A tryptophan sat in the chosen site on this target, a DUF7344 domain-containing protein from Halorientalis, with a phenylalanine and several aliphatic and acidic side chains sharing the mostly helical surface. The starting design was a 77-residue helical minibinder. Every structure and every effect on binding described here came from computational prediction, not from a laboratory experiment.

Target sequence: MGTNRAVVTPPIDDVFELLSNDCRRRVCLFLRRAGVEVATLEDLVEALAPDESDAERERLAINLHHRHLPKLDEAGIVDYDPRSNTARYWGQPTVEKWAEHVDAVDDGPQAES

Starting binder sequence: SVAELLAMVDEADAVADLVKHKLTRRFMKGIVRKLRRQAQNAENASPEAYARLKQLIENRKDGIQEYLKISAAEDNQ

The predicted pose of the binder on its target:
């Protein structure tokens, strides 16, 4: 077993359970679009909440650390080390595809008049 | 026209109704609902915005159909 990590295709409904949360979708979109293999919790908070208050950013950090990054880790999307607050992004093509689908609808053509 | 877009949304909605898994169906229906709202508001859309919305609706219907194919294949294993 080498250092290679094969892309694992989870059962399709597990993909949609993962994507049911907006925060998890936004993490996956950020990591894919930035092209960064490694991001810290602080990087994620800054990416997702650049204009929010310190209290809102702290709450996001808590939710990412205790809930969302562990769920993404369990699904094989990231390797999250909670001691160093560092996530390595592996990705999953189906998760990324559907996260992009939702994002495209939210940005919709009607946003520009 | 808005009528054309709404007919396309109705097709996507009908396909989403075929999804058996409750959480996944709710997710798909949510997407269709947002597209319906955008279609309803498309009366004064530029040609470019109209074309993009039309493509978004078609892509989502196709995506749900792909899901149904994958789900059916998983059930047969």
């Amino acid at each position: 077993m080498g250092t290679n990590r094969a892309v694992v295709t989870p059962p399709i409904d597990d993909v949609f359970e993962l994507l049911s949360n907006d925060c998890r979708r936004r993490v996956c979109l950020f990591l894919r679009r930035a092209g960064v293999e490694v991001a810290t919790l602080e990087d994620l908070v800054e990416a997702l909440a650049p204009d929010e208050s310190d209290a809102e950013r702290e709450r996001l950090a808590i939710n990412l650390h205790h809930r969302h990054l562990p769920k993404l880790d369990e699904a094989g999307i990231v390797d999250y080390d909670p001691r160093s607050n560092t996530a390595r992004y592996w990705g999953q093509p189906t998760v990324e595809k559907w996260a992009e689908h939702v994002d495209a609808v939210d940005d919709g053509p009607q946003a520009e008049s | 026209s808005v009528a054309e877009l709404l007919a396309m949304v109705d097709e996507a909605d009908a396909v989403a109704d075929l999804v058996k898994h409750k959480l996944t169906r709710r997710f798909m229906k949510g997407i269709v609902r947002k597209l319906r709202r955008q279609a309803q508001n498309a009366e004064n859309a530029s040609p470019e915005a109209y074309a993009r919305l039309k493509q978004l609706i078609e892509n989502r219907k196709d995506g749900i159909q792909e899901y149904l194919k994958i789900s059916a294949a998983e059930d047969n294993q």

The binder began with its second and third helices facing the target. From helix 2, Phe27, Met28 and Ile31 met a hydrophobic patch that included the target's Phe16, Trp98 and Val102. From helix 3, Tyr67, Ile70 and Glu74 gathered around the target's Ile12. A script chose the swaps, all in the binder, and each candidate was built on and compared with the current lead, initially the starting design.

## Candidate 1: position 59

With Asn59Gly, the modelled interface deteriorated sharply, and the binder could no longer be placed reliably. Asn59, in helix 3, had made no consistent contact with the target, so no lost interaction explained this. Glycine can loosen a helix, but any such cost may have depended on the surrounding sequence. The swap was set aside.

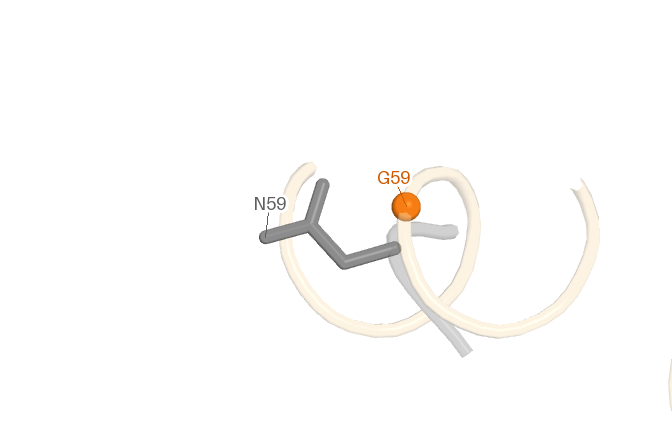
Asn59Gly, with the old side chain in gray and the new in orange; target residues, blue in the close-ups, are too distant to appear here. The close-ups each come from a single predicted structure, whose polar contacts are dashed; the text goes by what most predictions agree on, which may be fewer bonds.

## Candidate 2: positions 31, 41, 45 and 70

Ile31Val, Asn41Phe, Ala45Lys and Ile70Leu together made the modelled interface far worse, leaving the binding arrangement uncertain. Ile31 had rested against the target's Trp98 and Val102, and Ile70 against its Ile12, while Asn41 and Ala45 had no regular partner. No single swap could be blamed, and the starting design remained the current lead.

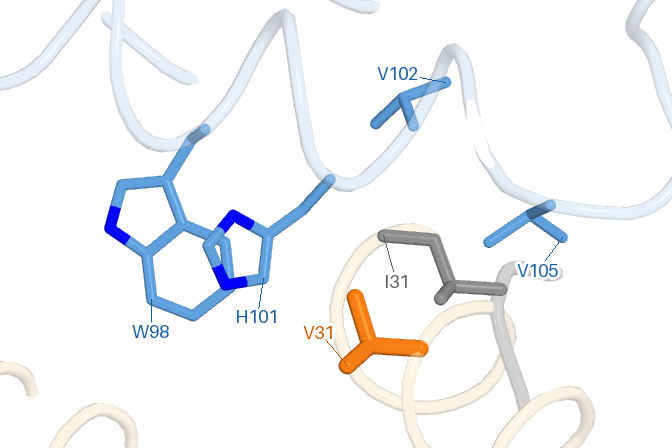
Ile31Val beside the target's Trp98, His101, Val102 and Val105.

## Candidate 3: position 27

Phe27Ser improved the modelled interface and became the current lead. The phenylalanine in helix 2 had lain against the target's Phe16, Leu19, Trp98 and Val102, whereas serine only grazed Phe16 and Val102. The target's Trp98 also lost the binder's Met28 and Ile31, though it gained Glu66. Giving up so much hydrophobic contact would usually be costly, and the contacts did not explain the gain.

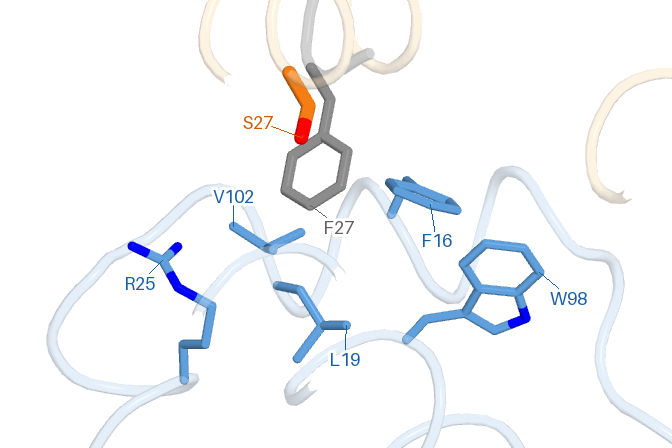
Phe27Ser among the target's Phe16, Leu19, Arg25, Trp98 and Val102.

## Candidate 4: positions 27, 59, 60 and 71

Ser27Phe, Asn59Gly, Arg60Gln and Ser71Lys improved the modelled interface again, and all were carried forward in the current lead. The restored phenylalanine met the target's Phe16, Leu19, Ser20, Trp98 and Val102, and the binder's Met28 and Ile31 returned to Trp98.

In helix 3, Arg60 had touched the target's His101, Ala104 and Val105. The shorter Gln60 kept a hydrogen bond to His101 and settled against Trp98, while the binder's Leu56 picked up Val105. Ser71 had hardly reached the target, but Lys71 lay along its Ile12 and formed a salt bridge with its Asp13. Gly59, harmful alone in the starting design, was accommodated here and just brushed the target's His101. The credit belonged to the combination.

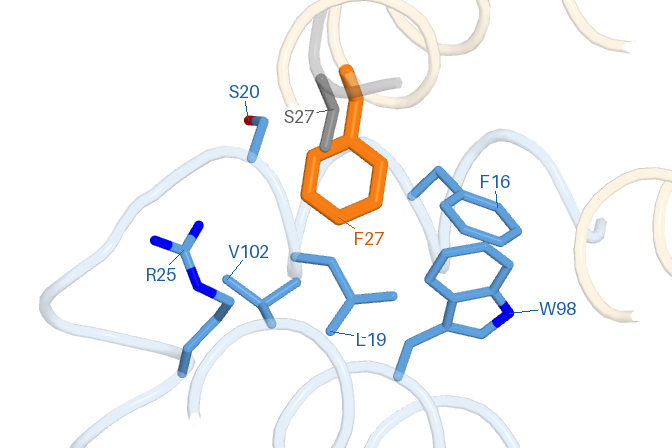
Ser27Phe among the target's Phe16, Leu19, Ser20, Arg25, Trp98 and Val102.

## Candidate 5: position 70

Ile70Val left the modelled interface essentially unchanged. Valine still reached the target's Ile12, suggesting that a smaller branched side chain was enough at this point on helix 3. The current lead kept isoleucine.

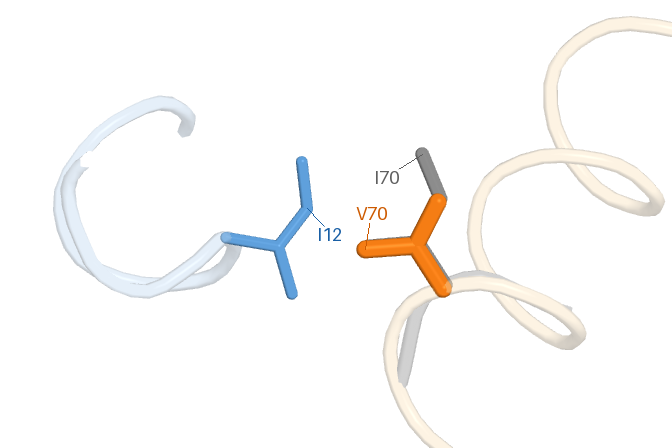
Ile70Val next to the target's Ile12.

## Candidate 6: position 67

After Tyr67Phe, the modelled interface held steady. The ring still covered the target's Ile12, Asp13 and Phe16, although the hydrogen bond to Asp13 vanished with the hydroxyl. That bond therefore seemed dispensable while the ring stayed in place. Tyrosine was retained.

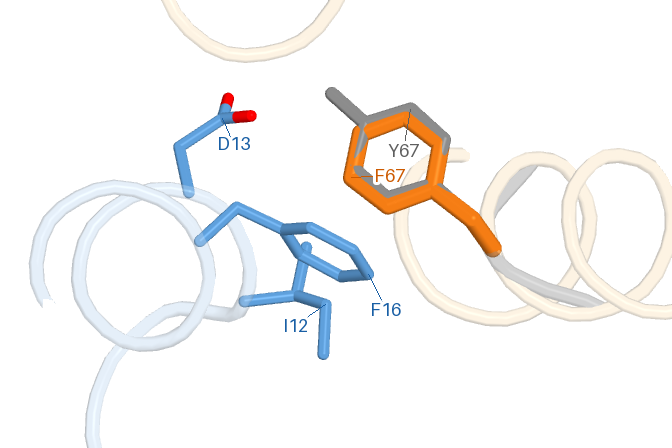
Tyr67Phe against the target's Ile12, Asp13 and Phe16.

## Candidate 7: position 71

Lys71Thr made no appreciable difference to the modelled interface. Threonine lost the salt bridge to the target's Asp13 and only skimmed its Ile12, and the binder's Glu74 came away from the target's Pro11. Lysine stayed, but its charge pairing appeared unnecessary to sustain the earlier gain.

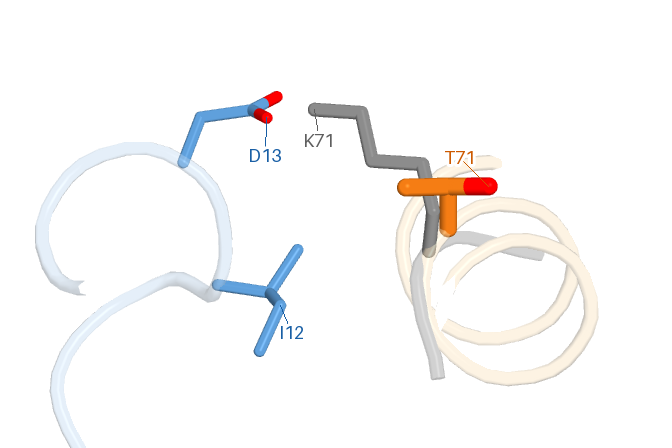
Lys71Thr near the target's Ile12 and Asp13.

## Candidate 8: positions 24, 52, 60 and 61

Under Thr24Ile, Arg52Ile, Gln60Glu and Lys61Arg, the modelled interface stayed level. Ile24 touched the target's Asp13 and Phe16 without threonine's hydrogen bond, and Ile52 leaned on its Pro109. Glu60 reproduced glutamine's contacts with the target's Trp98 and His101, as suited a side chain of similar shape, and position 61 remained uninvolved. New contacts elsewhere, including a salt bridge from the binder's Arg37 to the target's Glu112, brought no net benefit, and nothing was adopted.

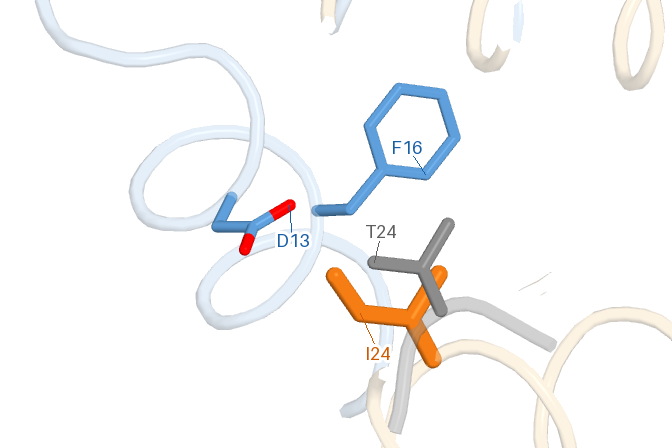
Thr24Ile beside the target's Asp13 and Phe16.

## Candidate 9: position 23

Leu23Ala neither improved nor weakened the modelled interface noticeably. Leucine, early in helix 2, had rested on the target's Glu17, which alanine did not reach. A hydrocarbon against an acidic side chain probably contributed little. The current lead was unchanged.

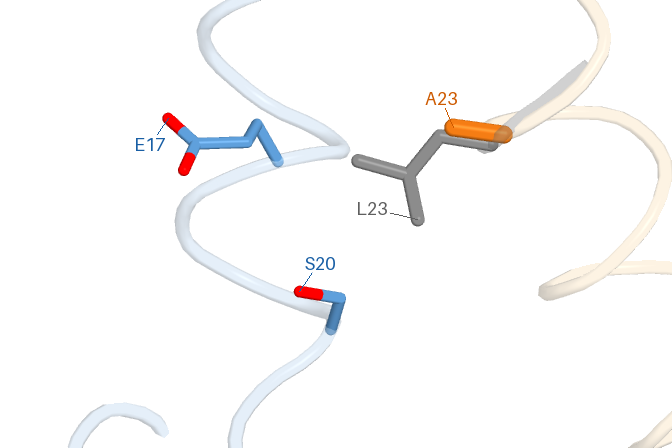
Leu23Ala near the target's Glu17 and Ser20.

## Candidate 10: position 21

With His21Phe, the modelled interface was much as before. Either ring lay against the target's Asp13 from this loop position, so histidine's polar atoms did not appear to be required. The swap was not kept.

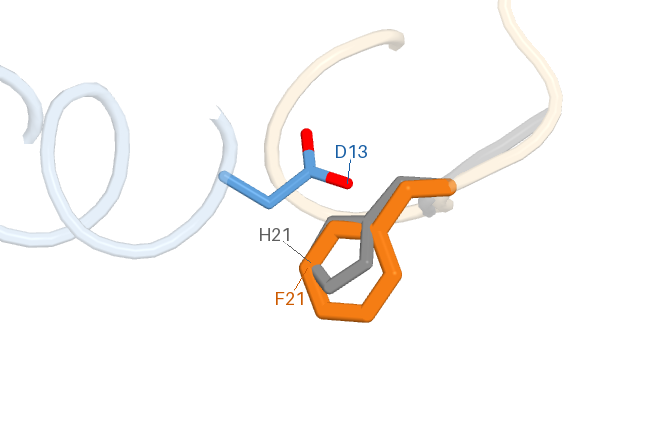
His21Phe next to the target's Asp13.

## Candidate 11: position 45

Ala45Ile had no clear effect on the modelled interface. Neither side chain engaged the target consistently from this loop, so the added hydrophobic bulk found no partner. Alanine remained.

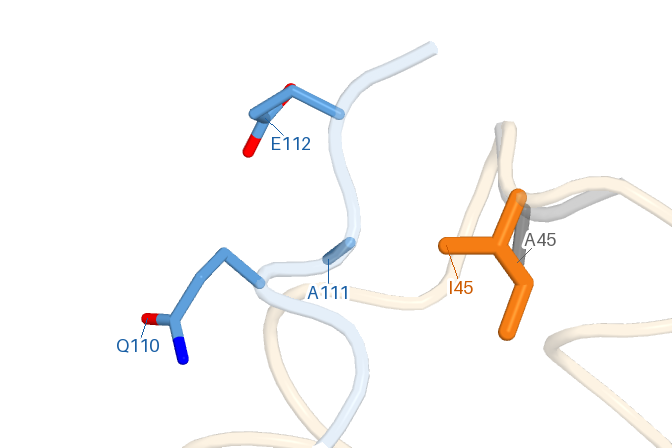
Ala45Ile with the target's Gln110, Ala111 and Glu112.

## Candidate 12: positions 24, 27, 56 and 74

When Thr24Gln, Phe27Leu, Leu56Phe and Glu74Arg were combined, the modelled interface deteriorated severely, and no dependable placement emerged. All had been contact positions: Thr24 at the target's Asp13 and Phe16, Phe27 in its hydrophobic patch, Leu56 at its Ala104 and Val105, and Glu74 at its Pro11 and Ile12. Reshaping them simultaneously may have spoiled the fit, but the cause could not be isolated. The set was discarded.

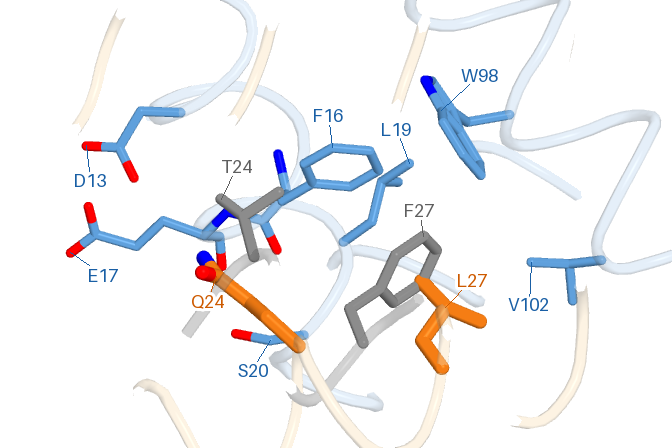
Phe27Leu and Thr24Gln with the target's Asp13, Phe16, Glu17, Leu19, Ser20, Trp98 and Val102.

## Candidate 13: position 31

Ile31Met produced a comparable modelled interface. Methionine kept the target's Val102 and Val105 but lost its Trp98, and the binder's Phe27 slipped away from the target's Ser20. A flexible hydrophobic chain seemed adequate here, though it did not replace isoleucine in the current lead.

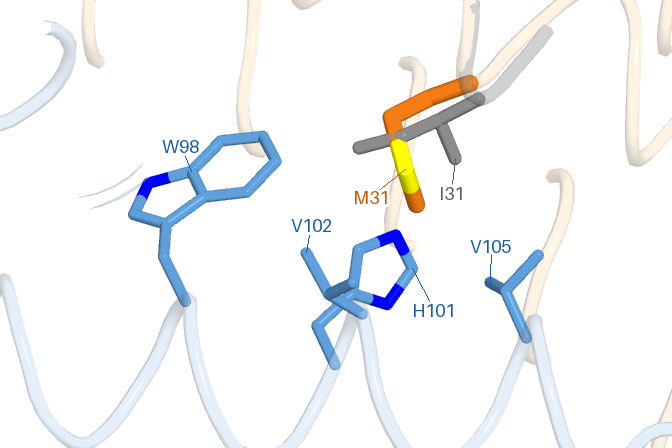
Ile31Met among the target's Trp98, His101, Val102 and Val105.

## Candidate 14: position 35

Leu35Pro caused the modelled interface to deteriorate and was dropped. Leucine had sat against the target's Val105, which proline scarcely reached. The binder's Ile31 and Gln60 also lost the target's Trp98, although Gln60 pressed closer to its His101. Proline lacks the backbone hydrogen that a helix uses for bonding, so distortion of helix 2 could have explained these wider changes.

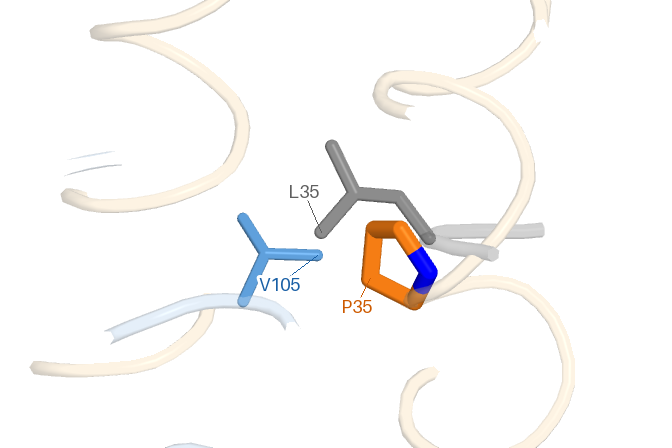
Leu35Pro beside the target's Val105.

## Candidate 15: positions 27, 38, 56 and 74

Phe27Ser, Gln38Leu, Leu56Asp and Glu74Ile led to a steep deterioration in the modelled interface, and none was kept. Ser27 retained only a faint touch on the target's Phe16. Leu38 and Ile74 could not supply the hydrogen bonds that their predecessors had made to the target backbone at Val105 and Ile12, and Asp56 put a charge against the hydrophobic Val105. The binder's Gln60 also left the target's Trp98. Serine at 27 had helped the starting design, so the other swaps or the altered background probably mattered.

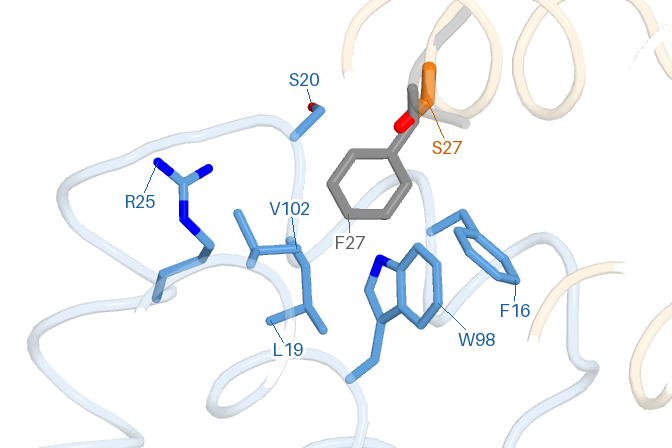
Phe27Ser with the target's Phe16, Leu19, Ser20, Arg25, Trp98 and Val102.

## Candidate 16: positions 21, 31, 35 and 67

With His21Tyr, Ile31Leu, Leu35Gln and Tyr67Lys, the modelled interface deteriorated greatly. Tyr21 still met the target's Asp13 and Gln35 its Val105, but Lys67 held only Ile12, giving up Asp13 and Phe16. The target's Trp98 lost both Leu31 and Phe27 of the binder. Thinner coverage of the target's aromatic residues was a plausible cause, though no swap was tested separately. The current lead stood.

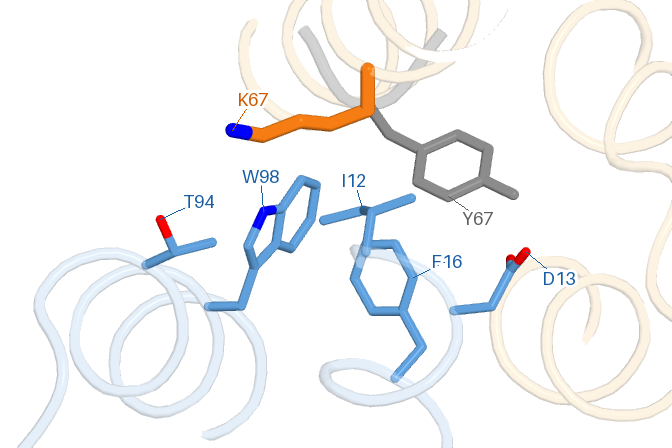
Tyr67Lys with the target's Ile12, Asp13, Phe16, Thr94 and Trp98.

## Candidate 17: position 74

Glu74Leu left the modelled interface about where it had been. Glutamate, near the end of helix 3, had touched the target's Pro11 and Ile12 and hydrogen-bonded to the Ile12 backbone. Leucine kept none of this, implying that these contacts were expendable. It was not adopted.

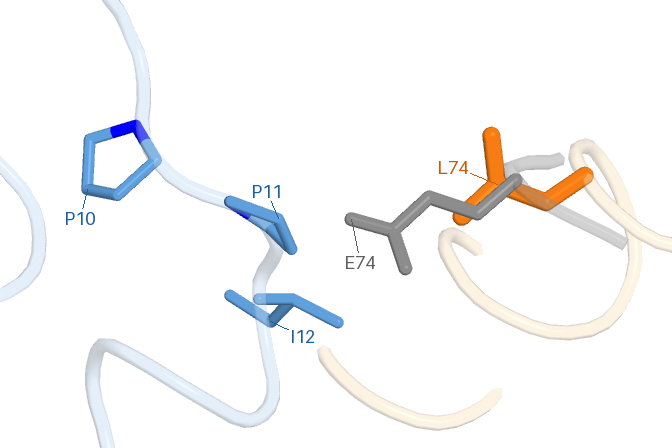
Glu74Leu near the target's Pro10, Pro11 and Ile12.

## Candidate 18: positions 21, 23, 52 and 64

His21Phe, Leu23Ser, Arg52Glu and Ile64Thr brought no real change in the modelled interface. Phe21 stayed on the target's Asp13, Ser23 hydrogen-bonded to its Glu17, and Glu52 lay against its Pro109. Thr64, like isoleucine, only grazed the target's Trp98. Added contacts with the target's Gln110 and Ala111 gave no advantage, and the current lead was retained.

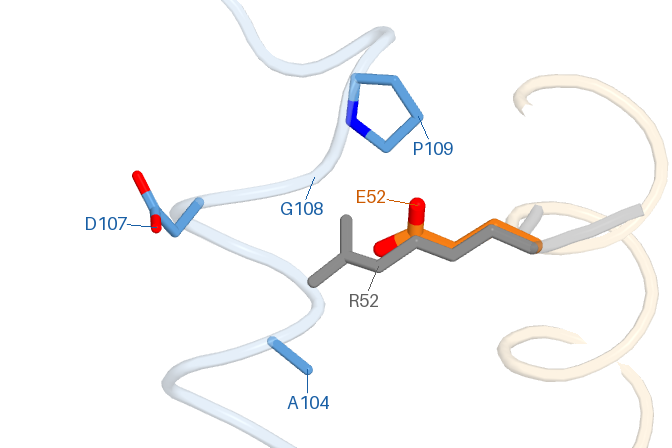
Arg52Glu with the target's Ala104, Asp107, Gly108 and Pro109.

## Candidate 19: positions 23, 31, 38 and 74

Following Leu23Gln, Ile31Val, Gln38His and Glu74Arg, the modelled interface was again little changed, and the swaps were not taken up. Gln23 kept the target's Glu17, while Val31 held only its Val105. His38 preserved the hydrogen bond to the Val105 backbone and added the target's Gly108 and Pro109, whereas Arg74 lost contact. Ile31Val and Glu74Arg had each appeared in a badly deteriorated candidate, so their tolerance here warned against judging a swap by its group.

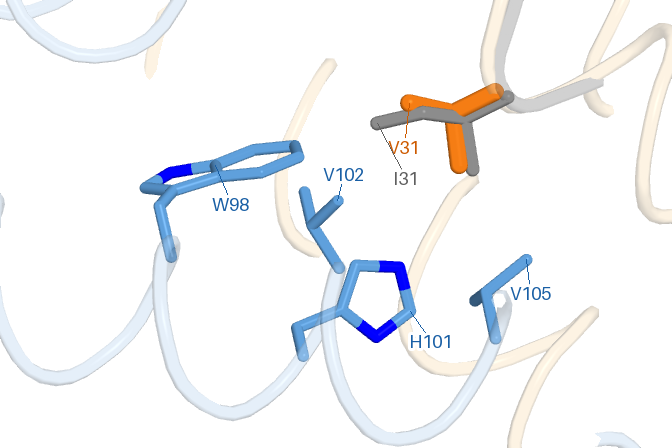
Ile31Val with the target's Trp98, His101, Val102 and Val105.

## The resulting design

Candidate 4 was the best overall. It differed from the start by Asn59Gly, Arg60Gln and Ser71Lys, and its modelled interface was far better and confidently predicted.

Final binder sequence: SVAELLAMVDEADAVADLVKHKLTRRFMKGIVRKLRRQAQNAENASPEAYARLKQLIEGQKDGIQEYLKIKAAEDNQ

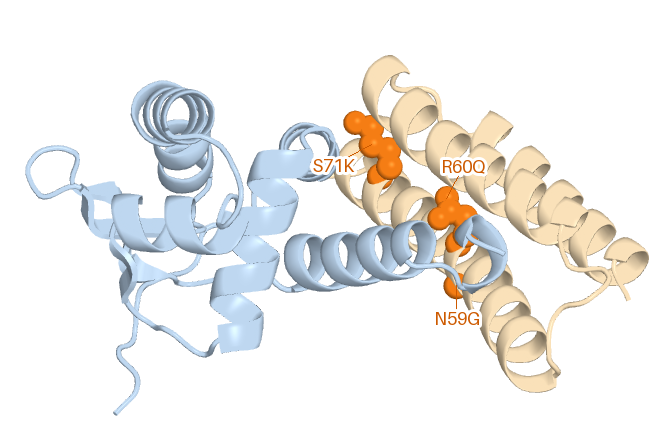
The final complex, with the target in pale blue, the binder in pale orange and the side chains changed from the start as orange spheres.

## What the predictions favored

The predictions favored hydrophobic coverage of the target's Ile12, Phe16, Trp98, Val102 and Val105. In binder helix 2, that came from Phe27, Met28, an aliphatic or methionine side chain at 31, and Leu35. The need for Phe27 remained uncertain, since serine had improved the starting design. In helix 3, it came from Leu56, an aromatic ring at 67, and isoleucine or valine at 70. Glutamine at 60, or glutamate in one combination, linked the target's Trp98 and His101. Gly59 was favored only in company with Gln60 and Lys71.

Polar contacts from binder positions 67, 71 and 74 could each be lost without a clear predicted cost, and positions 21, 23, 45 and 52 tolerated variation. Extra contacts along the target's Pro109 to Glu112 offered no net gain. The predictions argued against proline at 35, Gly59 alone in the starting sequence, and combinations that put charged side chains at 56 or 67 while thinning the contacts around the target's Phe16 and Trp98.